The surface this antibody covers is a compact, mostly greasy patch with a charged rim. An exposed phenylalanine in a loop sits near its middle, strand and helix residues supply more aliphatic and aromatic side chains around it, and lysines and acids line one helix edge. The target is a DUF4160 domain-containing protein from bacteria, and the binder is an Fv, a paired VH and VL. No laboratory assay stands behind what follows: the structures are computed, and every change in binding is judged by a structure prediction model.

Target sequence: MPTVLNVFGYRFFFYSNDHDPPHIHVEKGNATAKFLLRPIELVKSKGFGAKDLKEIRKFIELYQLTLERSWNEYFDNK
Starting Fv, VH then VL: VH: DVQLQESGPSLVKPSQTLSLTCSVTGDSVTDINLSWIRKFPGNRLEYMGYVDFDGLTYYNPSLKSRISITRDTSKNQYYLDLNSVTTEDTATYYCANLLNGYWGQGTLVTVSA VL: DIVLTQSPATLSVTPGNSVSLSCRASQSVVELVHWYQQKSHESPRLLIKYATTLQSGIPSRFRGRGRGTRFRLSINSVETEDFGMYFCQQLNGNNITFGGGTKLEIK

Predicted complex (target, then binder):
């Protein structure tokens, strides 16, 4: 499970067996969420409040290309 | 549109607790993340810790046994307490929102007998 | 901790010339690097957010680049107001760290 970003307690990562479409998992403490990367869309969330989800979406918007690049590099030819 | 201002004593004796206040205008302490940073003589910056908008804290491990960061939502203020100070704690102390790059003006605290 | 190493420690330059300041991270910080300027008696001023994003009100002669472990701040045609300290800061992790700084001074 490679970590892609780690900001103010938010860990952005992939599971080793993740599948298309490209997405990112986020955790902080016991809270978790999953977002699609194109378009950016919350798929599911457990334990995050609205302010956390707003901040998470902001980071994903800022780093969308980095996250997509990391997805492609990790899952390339797999 | 967020303004931060540090306040507190400029002189603290060794072994005492350094206590500072960060006053916030233009936003609520429940809507921003706030960090404390200090700058030593010689221009070295040290991150001390943060409190997030949910009130969860992180402290630099080098300070963990001595530091406390708290807030008062009714006064819209943050507080820094640093226990058992020595002369090595002499520094300019800043509160800051590091995600957006807003810093207070800083307050010099001298620890001296 | 992620150690940020800034070089050179001091950089002397004649106004009008261009400079490049280095920040190297001990492990990848992706693009989570901010650059600050701090002049005497002032608070740090955010110049560049997330390695490359120039902040509002910062002159276009400032440019940031880098990803992973190597980052640079360039100043084209240095002006007298640019002299002072420059710090890089990383945000990849809970324990935020700063570089030791580069002092930009007149030659």

Residues are numbered sequentially along each chain, not by an antibody scheme. In the starting model, VH covers the charged rim. VH Asp31 forms a salt bridge with target Lys51, VH Asp52 forms another with target Lys28, and VH Phe53 lies against target Lys51, Asp52 and Glu55. VH Asp54 sits close to target Asp52, two negative charges side by side. Target Phe8, the central phenylalanine, is contacted by VH Tyr50 and Leu99 and by VL Leu91 and Ile96. VL Leu32 and Tyr50 cover the greasy side formed by target Leu5, Val7, Leu62 and Tyr63, while VL Asn92 and Gly93 hydrogen-bond to the backbone of target Asn6. This design is the first incumbent, and each variant is built on the incumbent of its moment.

With valine in place of VH Asp31 and histidine in place of VL Tyr50 installed, the Fv is predicted to be an inferior binder. The incumbent stays. Asp31 pairs with target Lys51, and Tyr50 rests on target Leu62 and Tyr63; the model places neither replacement with confidence. Valine has no charge to offer the lysine, which probably contributes, but the two swaps arrive together and their effects cannot be separated.

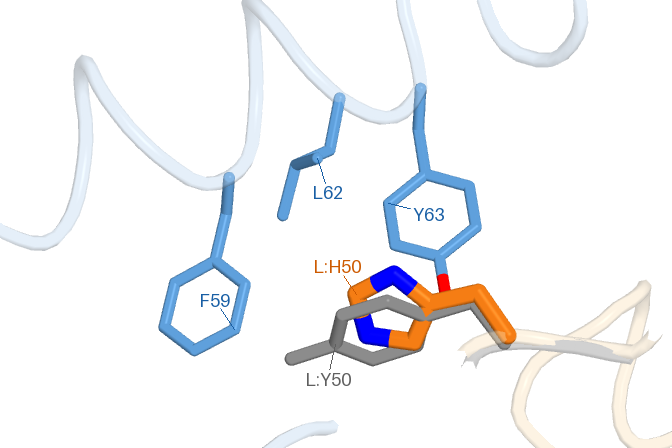
Histidine in place of VL Tyr50, laid onto the earlier design's pose, with the old side chain gray, the new one orange and target Phe59, Leu62 and Tyr63 blue. Only one of the repeated predictions is pictured each time, with dashes for its possible hydrogen bonds; the description keeps to bonds found in a majority of the models.

If you make valine in place of VH Leu99 in this binder, predicted binding to the target goes down. The swap is dropped. Leu99, in CDR-H3, reaches target Phe8 and Phe59, and the model no longer gives a reliable placement once valine takes over. Valine is the smaller side chain, so it probably fills the space between those two rings less well.

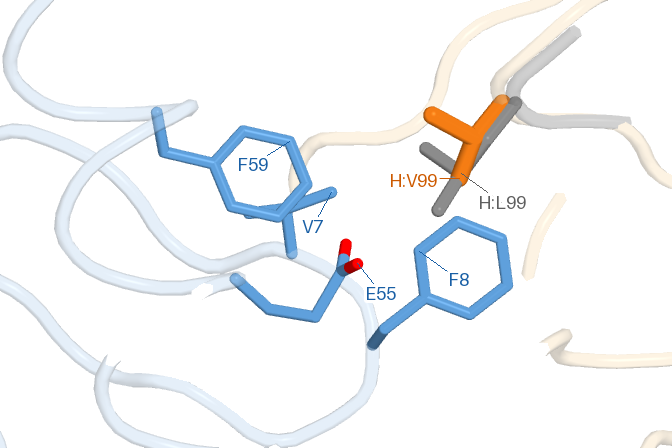
Valine in place of VH Leu99, with target Val7, Phe8, Glu55 and Phe59.

After tyrosine in place of VH Phe53, threonine in place of VL Glu31 and glutamate in place of VL Asn94, the binder shows a predicted gain in affinity over the running best, and it becomes the incumbent. Tyr53 keeps Phe53's contacts with target Lys51, Asp52 and Glu55 and adds a hydrogen bond to Glu55. Thr31 hydrogen-bonds to target Tyr63, where Glu31 had used target Thr66. Glu94 gives up a hydrogen bond to the backbone of target Gly9 and only grazes target Asn6. The tyrosine hydroxyl, a polar group next to an acid, is a plausible help, yet nothing here isolates it from the other two swaps.

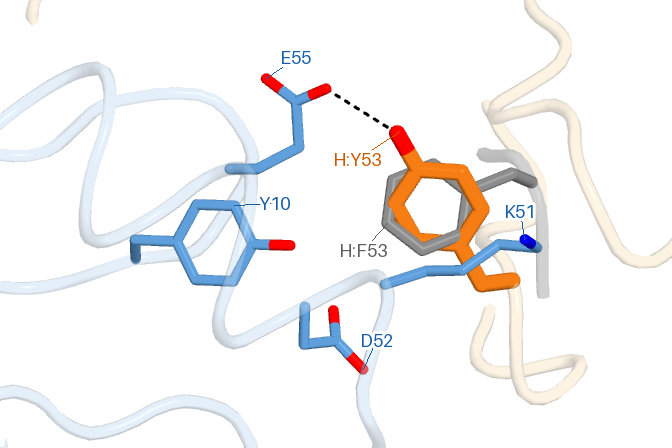
Tyrosine in place of VH Phe53, with target Tyr10, Lys51, Asp52 and Glu55.

The predicted outcome for aspartate in place of VH Tyr53, with the running best as the point of comparison, is a large loss. The incumbent keeps its tyrosine. That ring lies along target Lys51, Asp52 and Glu55 and hydrogen-bonds to Glu55, whereas the aspartate gets no trustworthy position. The likely reason is charge: an acid here faces two target acids, and the aromatic surface is gone as well.

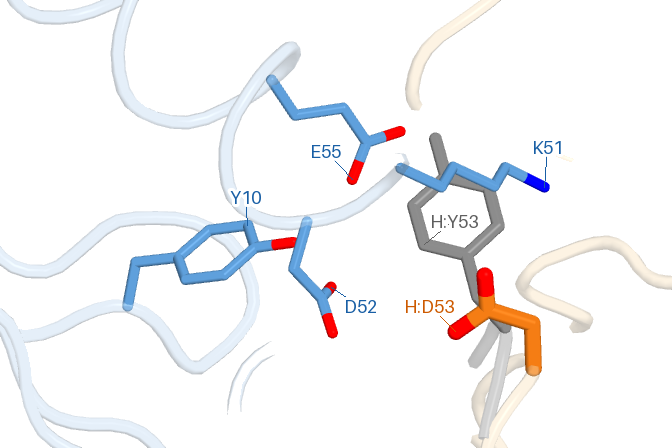
Aspartate in place of VH Tyr53, with target Tyr10, Lys51, Asp52 and Glu55.

Put leucine in place of VH Asp31 and valine in place of VL Thr31, and target binding is predicted to be strongly diminished. Neither swap is kept. Asp31 holds target Lys51 through a salt bridge, and Thr31 hydrogen-bonds to target Tyr63; the model is unsure where either new side chain goes. Both replacements are nonpolar and can make neither interaction, which probably explains at least part of the drop, though not how it divides between them.

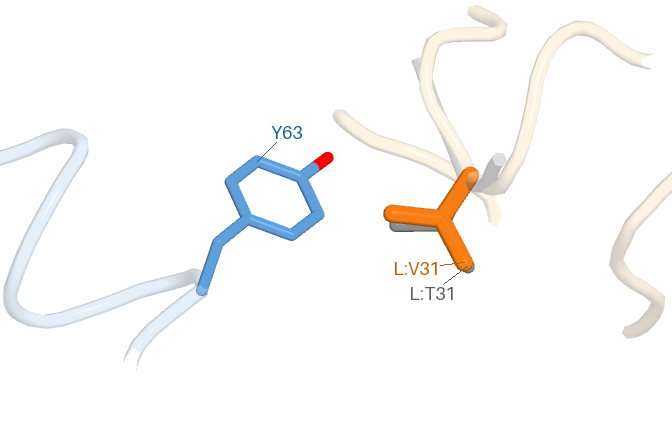
Valine in place of VL Thr31, laid onto the earlier design's pose, with target Tyr63.

After isoleucine in place of VH Asn33 and isoleucine in place of VL Thr53, the binder likely binds tighter, by the model's estimate, and this variant is the new incumbent. Asn33 only skims target Phe8 and Lys28, while Ile33 settles against Phe8. On VL, Thr53 has no steady contact and Ile53 gains just a light one with target Leu62. VH Leu99 also picks up target Glu55, and VH Leu56 lets go of target Lys28. A greasy side chain facing Phe8 is a sensible source of the gain, but the VL swap travels with it and may share in the effect.

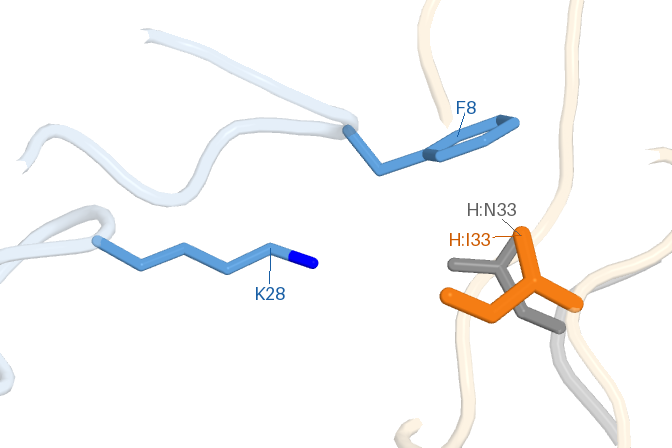
Isoleucine in place of VH Asn33, with target Phe8 and Lys28.

With tyrosine in place of VH Asp31 installed, the Fv is predicted to be the weaker binder, so Asp31 stays. This swap stands alone, which makes it informative. Tyr31 still lies against target Lys51, but the salt bridge is gone. Contact with the lysine appears not to be enough; the negative charge seems to matter.

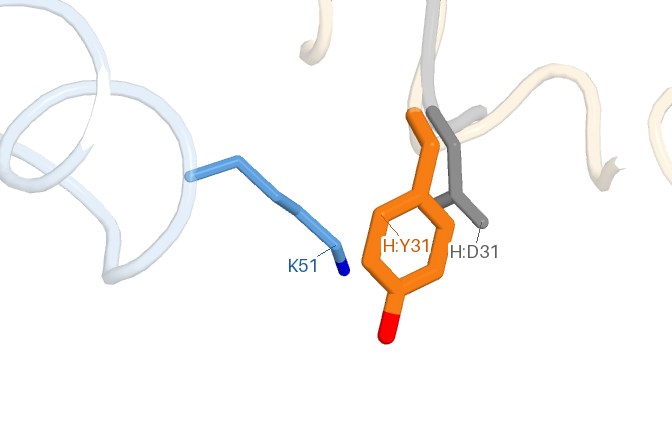
Tyrosine in place of VH Asp31, with target Lys51.

If you make leucine in place of VL Asn92 in this binder, predicted binding goes down sharply, and the asparagine is retained. The contacts say little about why. In both models the side chain merely brushes target Asn6, so the size of the drop remains unexplained.

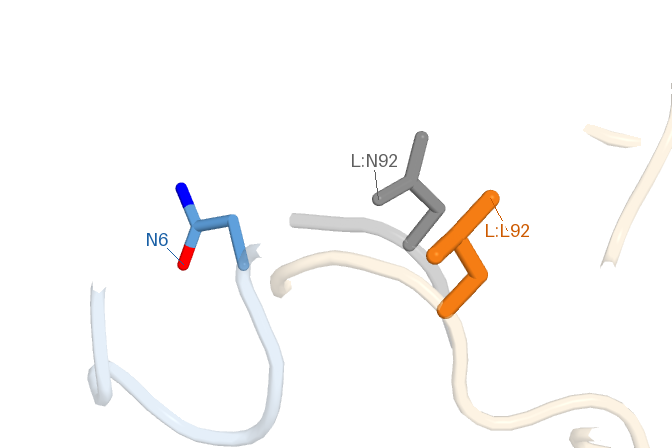
Leucine in place of VL Asn92, with target Asn6.

After tyrosine in place of VH Asp31, methionine in place of VH Ile33 and aspartate in place of VH Tyr50, the binder shows a large predicted loss in affinity relative to the running best. The incumbent is unchanged. Tyr50 touches target Phe8 and hydrogen-bonds to the backbone of target Phe8 and Gly9, Ile33 also rests on Phe8, and Asp31 holds target Lys51. None of the three replacements is placed with confidence. The tyrosine at 31 is already unfavorable by itself, and small, charged aspartate is probably a poor stand-in for an aromatic ring against Phe8, but the shares cannot be assigned.

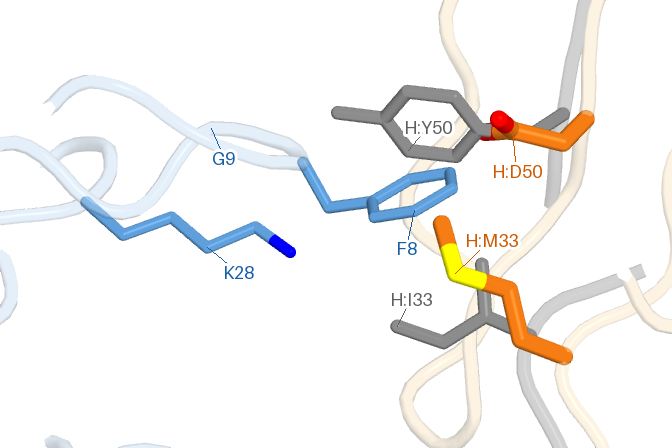
Aspartate in place of VH Tyr50 and methionine in place of VH Ile33, laid onto the earlier design's pose, with target Phe8, Gly9 and Lys28.

The predicted outcome for tyrosine in place of VH Asp52, phenylalanine in place of VH Tyr53 and threonine in place of VL Tyr50, set against the running best, is a large loss. All three swaps are set aside. The whole binder shifts on the target. Tyr52 leaves target Lys28, where Asp52 has a salt bridge, and engages target Phe8 and Glu55. Phe53 moves to target Glu55, Lys58 and Phe59, and Thr50 touches target Tyr63 instead of Phe59 and Leu62. Losing the charge pair with Lys28 is a likely cost, though with three swaps and a new pose no single one can be blamed.

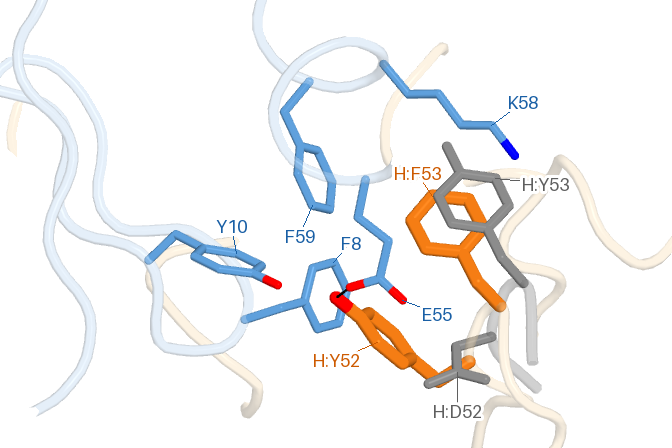
Phenylalanine in place of VH Tyr53 and tyrosine in place of VH Asp52, with the earlier binder laid onto this variant's pose and target Phe8, Tyr10, Glu55, Lys58 and Phe59 drawn.

Put proline in place of VL Leu32, and target binding is predicted to be greatly diminished. The leucine remains. It sits against target Val7 and Tyr63, and the model has no dependable placement for the proline. Proline is smaller and more rigid, so it probably cannot fill the same greasy space.

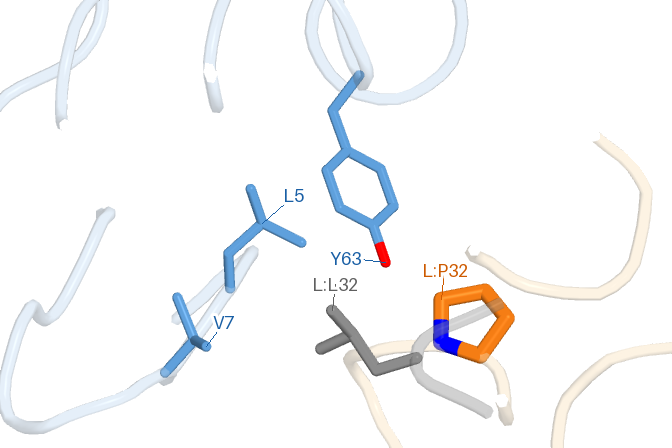
Proline in place of VL Leu32, with target Leu5, Val7 and Tyr63.

After asparagine in place of VH Asp54, the binder likely binds tighter, according to the prediction, and it takes over as the incumbent. Asp54 sits near target Asp52, like charge against like. Asn54 is neutral and hydrogen-bonds to that same target residue. Because this is a single swap, the gain belongs to it, and relief of the repulsion is the natural reading. It outweighs a small cost nearby, where VH Asp52 loses some contact with target Lys28 and comes close to target Asp52 itself.

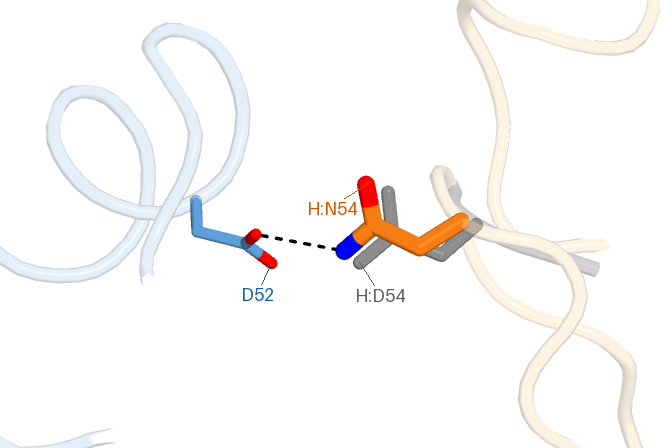
Asparagine in place of VH Asp54, with target Asp52.

With phenylalanine in place of VH Leu98, phenylalanine in place of VL Ile53 and methionine in place of VL Leu91 installed, the Fv is predicted to be a far inferior binder. The incumbent holds. Phe98 still contacts target Phe8, and Phe53 gains a firmer hold on target Leu62 than Ile53 had. Met91, however, leaves Phe8 for a light touch on target Asn6 and Val7, VH Ile33 also loses Phe8, and VL Asn92 drops its hydrogen bond to the backbone of Asn6. Thinner cover over Phe8 probably hurts, but the three swaps cannot be told apart.

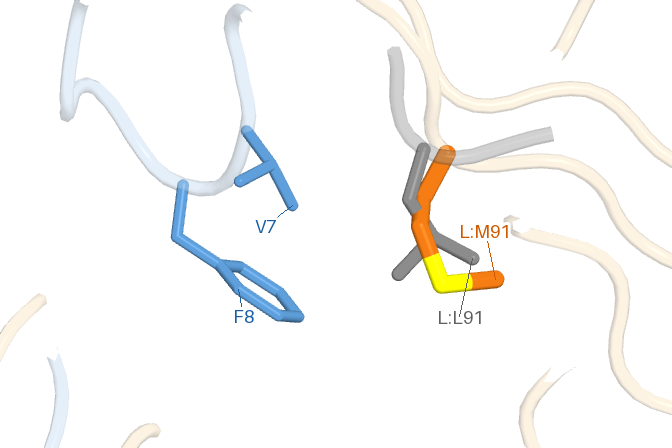
Methionine in place of VL Leu91, with target Val7 and Phe8.

If you make valine in place of VH Leu98 and phenylalanine in place of VL Asn92 in this binder, predicted binding to the target goes down, and neither swap is carried forward. Val98 keeps its contact with target Phe8. Phe92 lies against target Leu5 and Asn6 but lacks Asn92's hydrogen bond to the backbone of Asn6, and the neighboring backbone pairing from VL Gly93 disappears too. Trading polar bonds for greasy contact looks unfavorable here, with the caveat that position 98 changes as well.

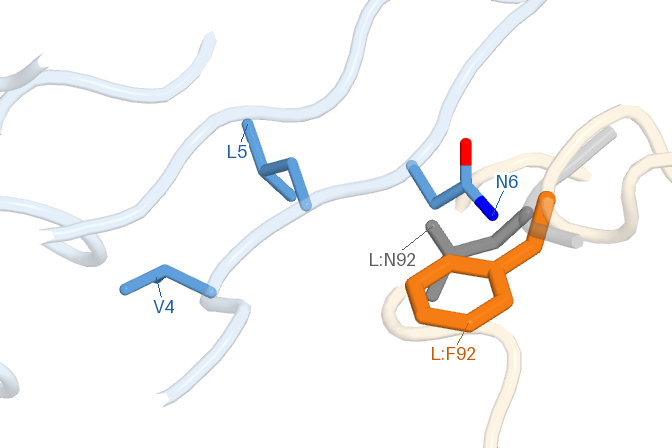
Phenylalanine in place of VL Asn92, with target Val4, Leu5 and Asn6.

After aspartate in place of VH Ser35 and methionine in place of VL Tyr50, the binder shows a predicted loss in affinity relative to the running best, which stays in place. Asp35 rests on target Phe8, which Ser35 only grazes, and Met50 keeps target Leu62 but loses Phe59. More contact at 35 does not rescue the variant; a charged group against a greasy ring is a plausible liability, though the VL swap may be just as responsible.

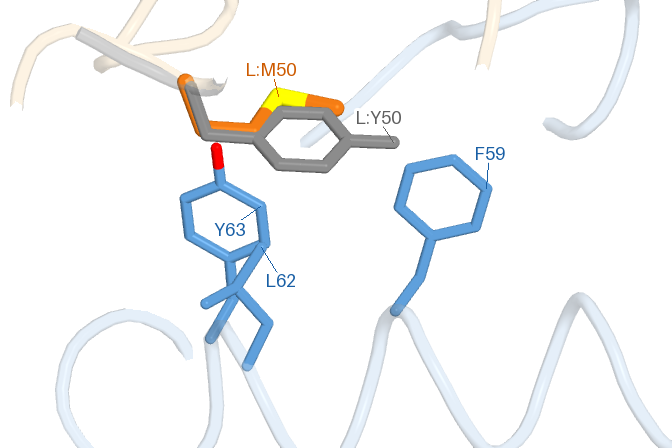
Methionine in place of VL Tyr50, with target Phe59, Leu62 and Tyr63.

The predicted outcome for glutamate in place of VH Ser35 and arginine in place of VH Tyr50, compared with the running best, is a loss. Both swaps are rejected. Glu35 and Arg50 each touch target Phe8, but Arg50 lacks the hydrogen bonds that Tyr50 makes to the backbone of Phe8 and to target Lys28. Arginine also brings a positive charge toward that lysine, a probable handicap, although the glutamate's part is not separated out.

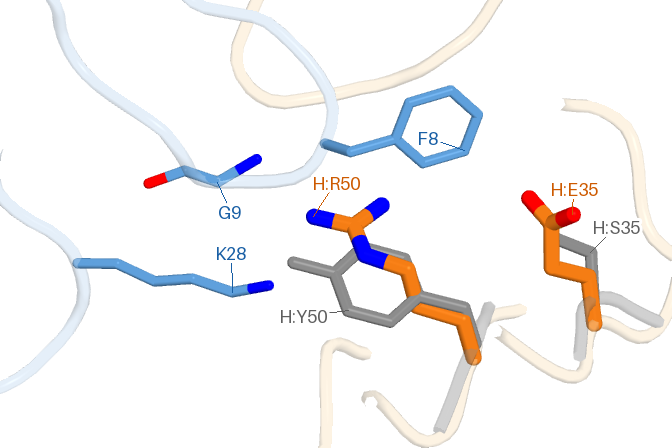
Arginine in place of VH Tyr50 and glutamate in place of VH Ser35, with target Phe8, Gly9 and Lys28.

The best design overall is therefore the one that gains asparagine at VH 54. Relative to the start it carries Ile33, Tyr53 and Asn54 in VH, and Thr31, Ile53 and Glu94 in VL, and it is predicted to bind far better than the starting Fv.

Final Fv, VH then VL: VH: DVQLQESGPSLVKPSQTLSLTCSVTGDSVTDIILSWIRKFPGNRLEYMGYVDYNGLTYYNPSLKSRISITRDTSKNQYYLDLNSVTTEDTATYYCANLLNGYWGQGTLVTVSA VL: DIVLTQSPATLSVTPGNSVSLSCRASQSVVTLVHWYQQKSHESPRLLIKYATILQSGIPSRFRGRGRGTRFRLSINSVETEDFGMYFCQQLNGENITFGGGTKLEIK

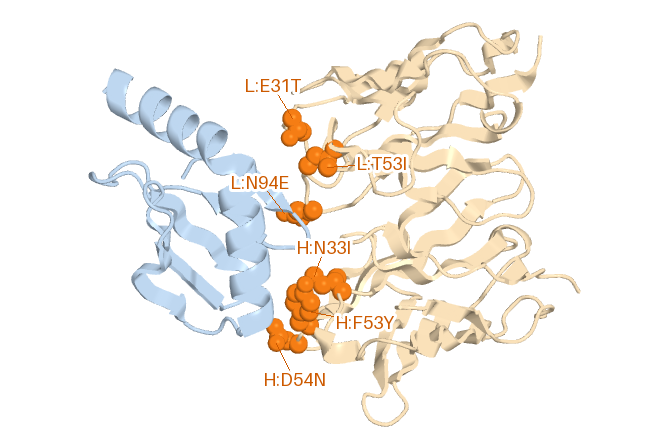
The whole final complex, with the target pale blue, the binder pale orange and the side chains that differ from the start shown as orange spheres.

What this target wants, as far as the predictions go, is a greasy center with well-matched charges around it. Against target Phe8 they favor VH Tyr50, Leu98 and Leu99 and VL Leu91, with isoleucine at VH 33 a promising addition that was never tested alone. The case for Leu99 is the firmest of these, since valine there loses by itself. VL Leu32 should stay a leucine, and VL Tyr50 is best left aromatic: histidine, threonine and methionine all appear in losing variants, though always with company.

At the rim, keep an acid at VH 31 for target Lys51; every replacement loses, including tyrosine on its own. VH Asp52 suits target Lys28, on less direct evidence. VH 53 favors an aromatic side chain, with tyrosine apparently better than phenylalanine, and VH 54 wants a neutral polar one. Avoid placing acids at either position, close to target Asp52 and Glu55. VL Asn92 is worth protecting even though its contacts do not fully explain its value, and a polar threonine at VL 31 looks reasonable. Be wary of charge at VH 35 and 50, beneath which lies Phe8, and remember that added contact alone does not reliably bring a predicted gain.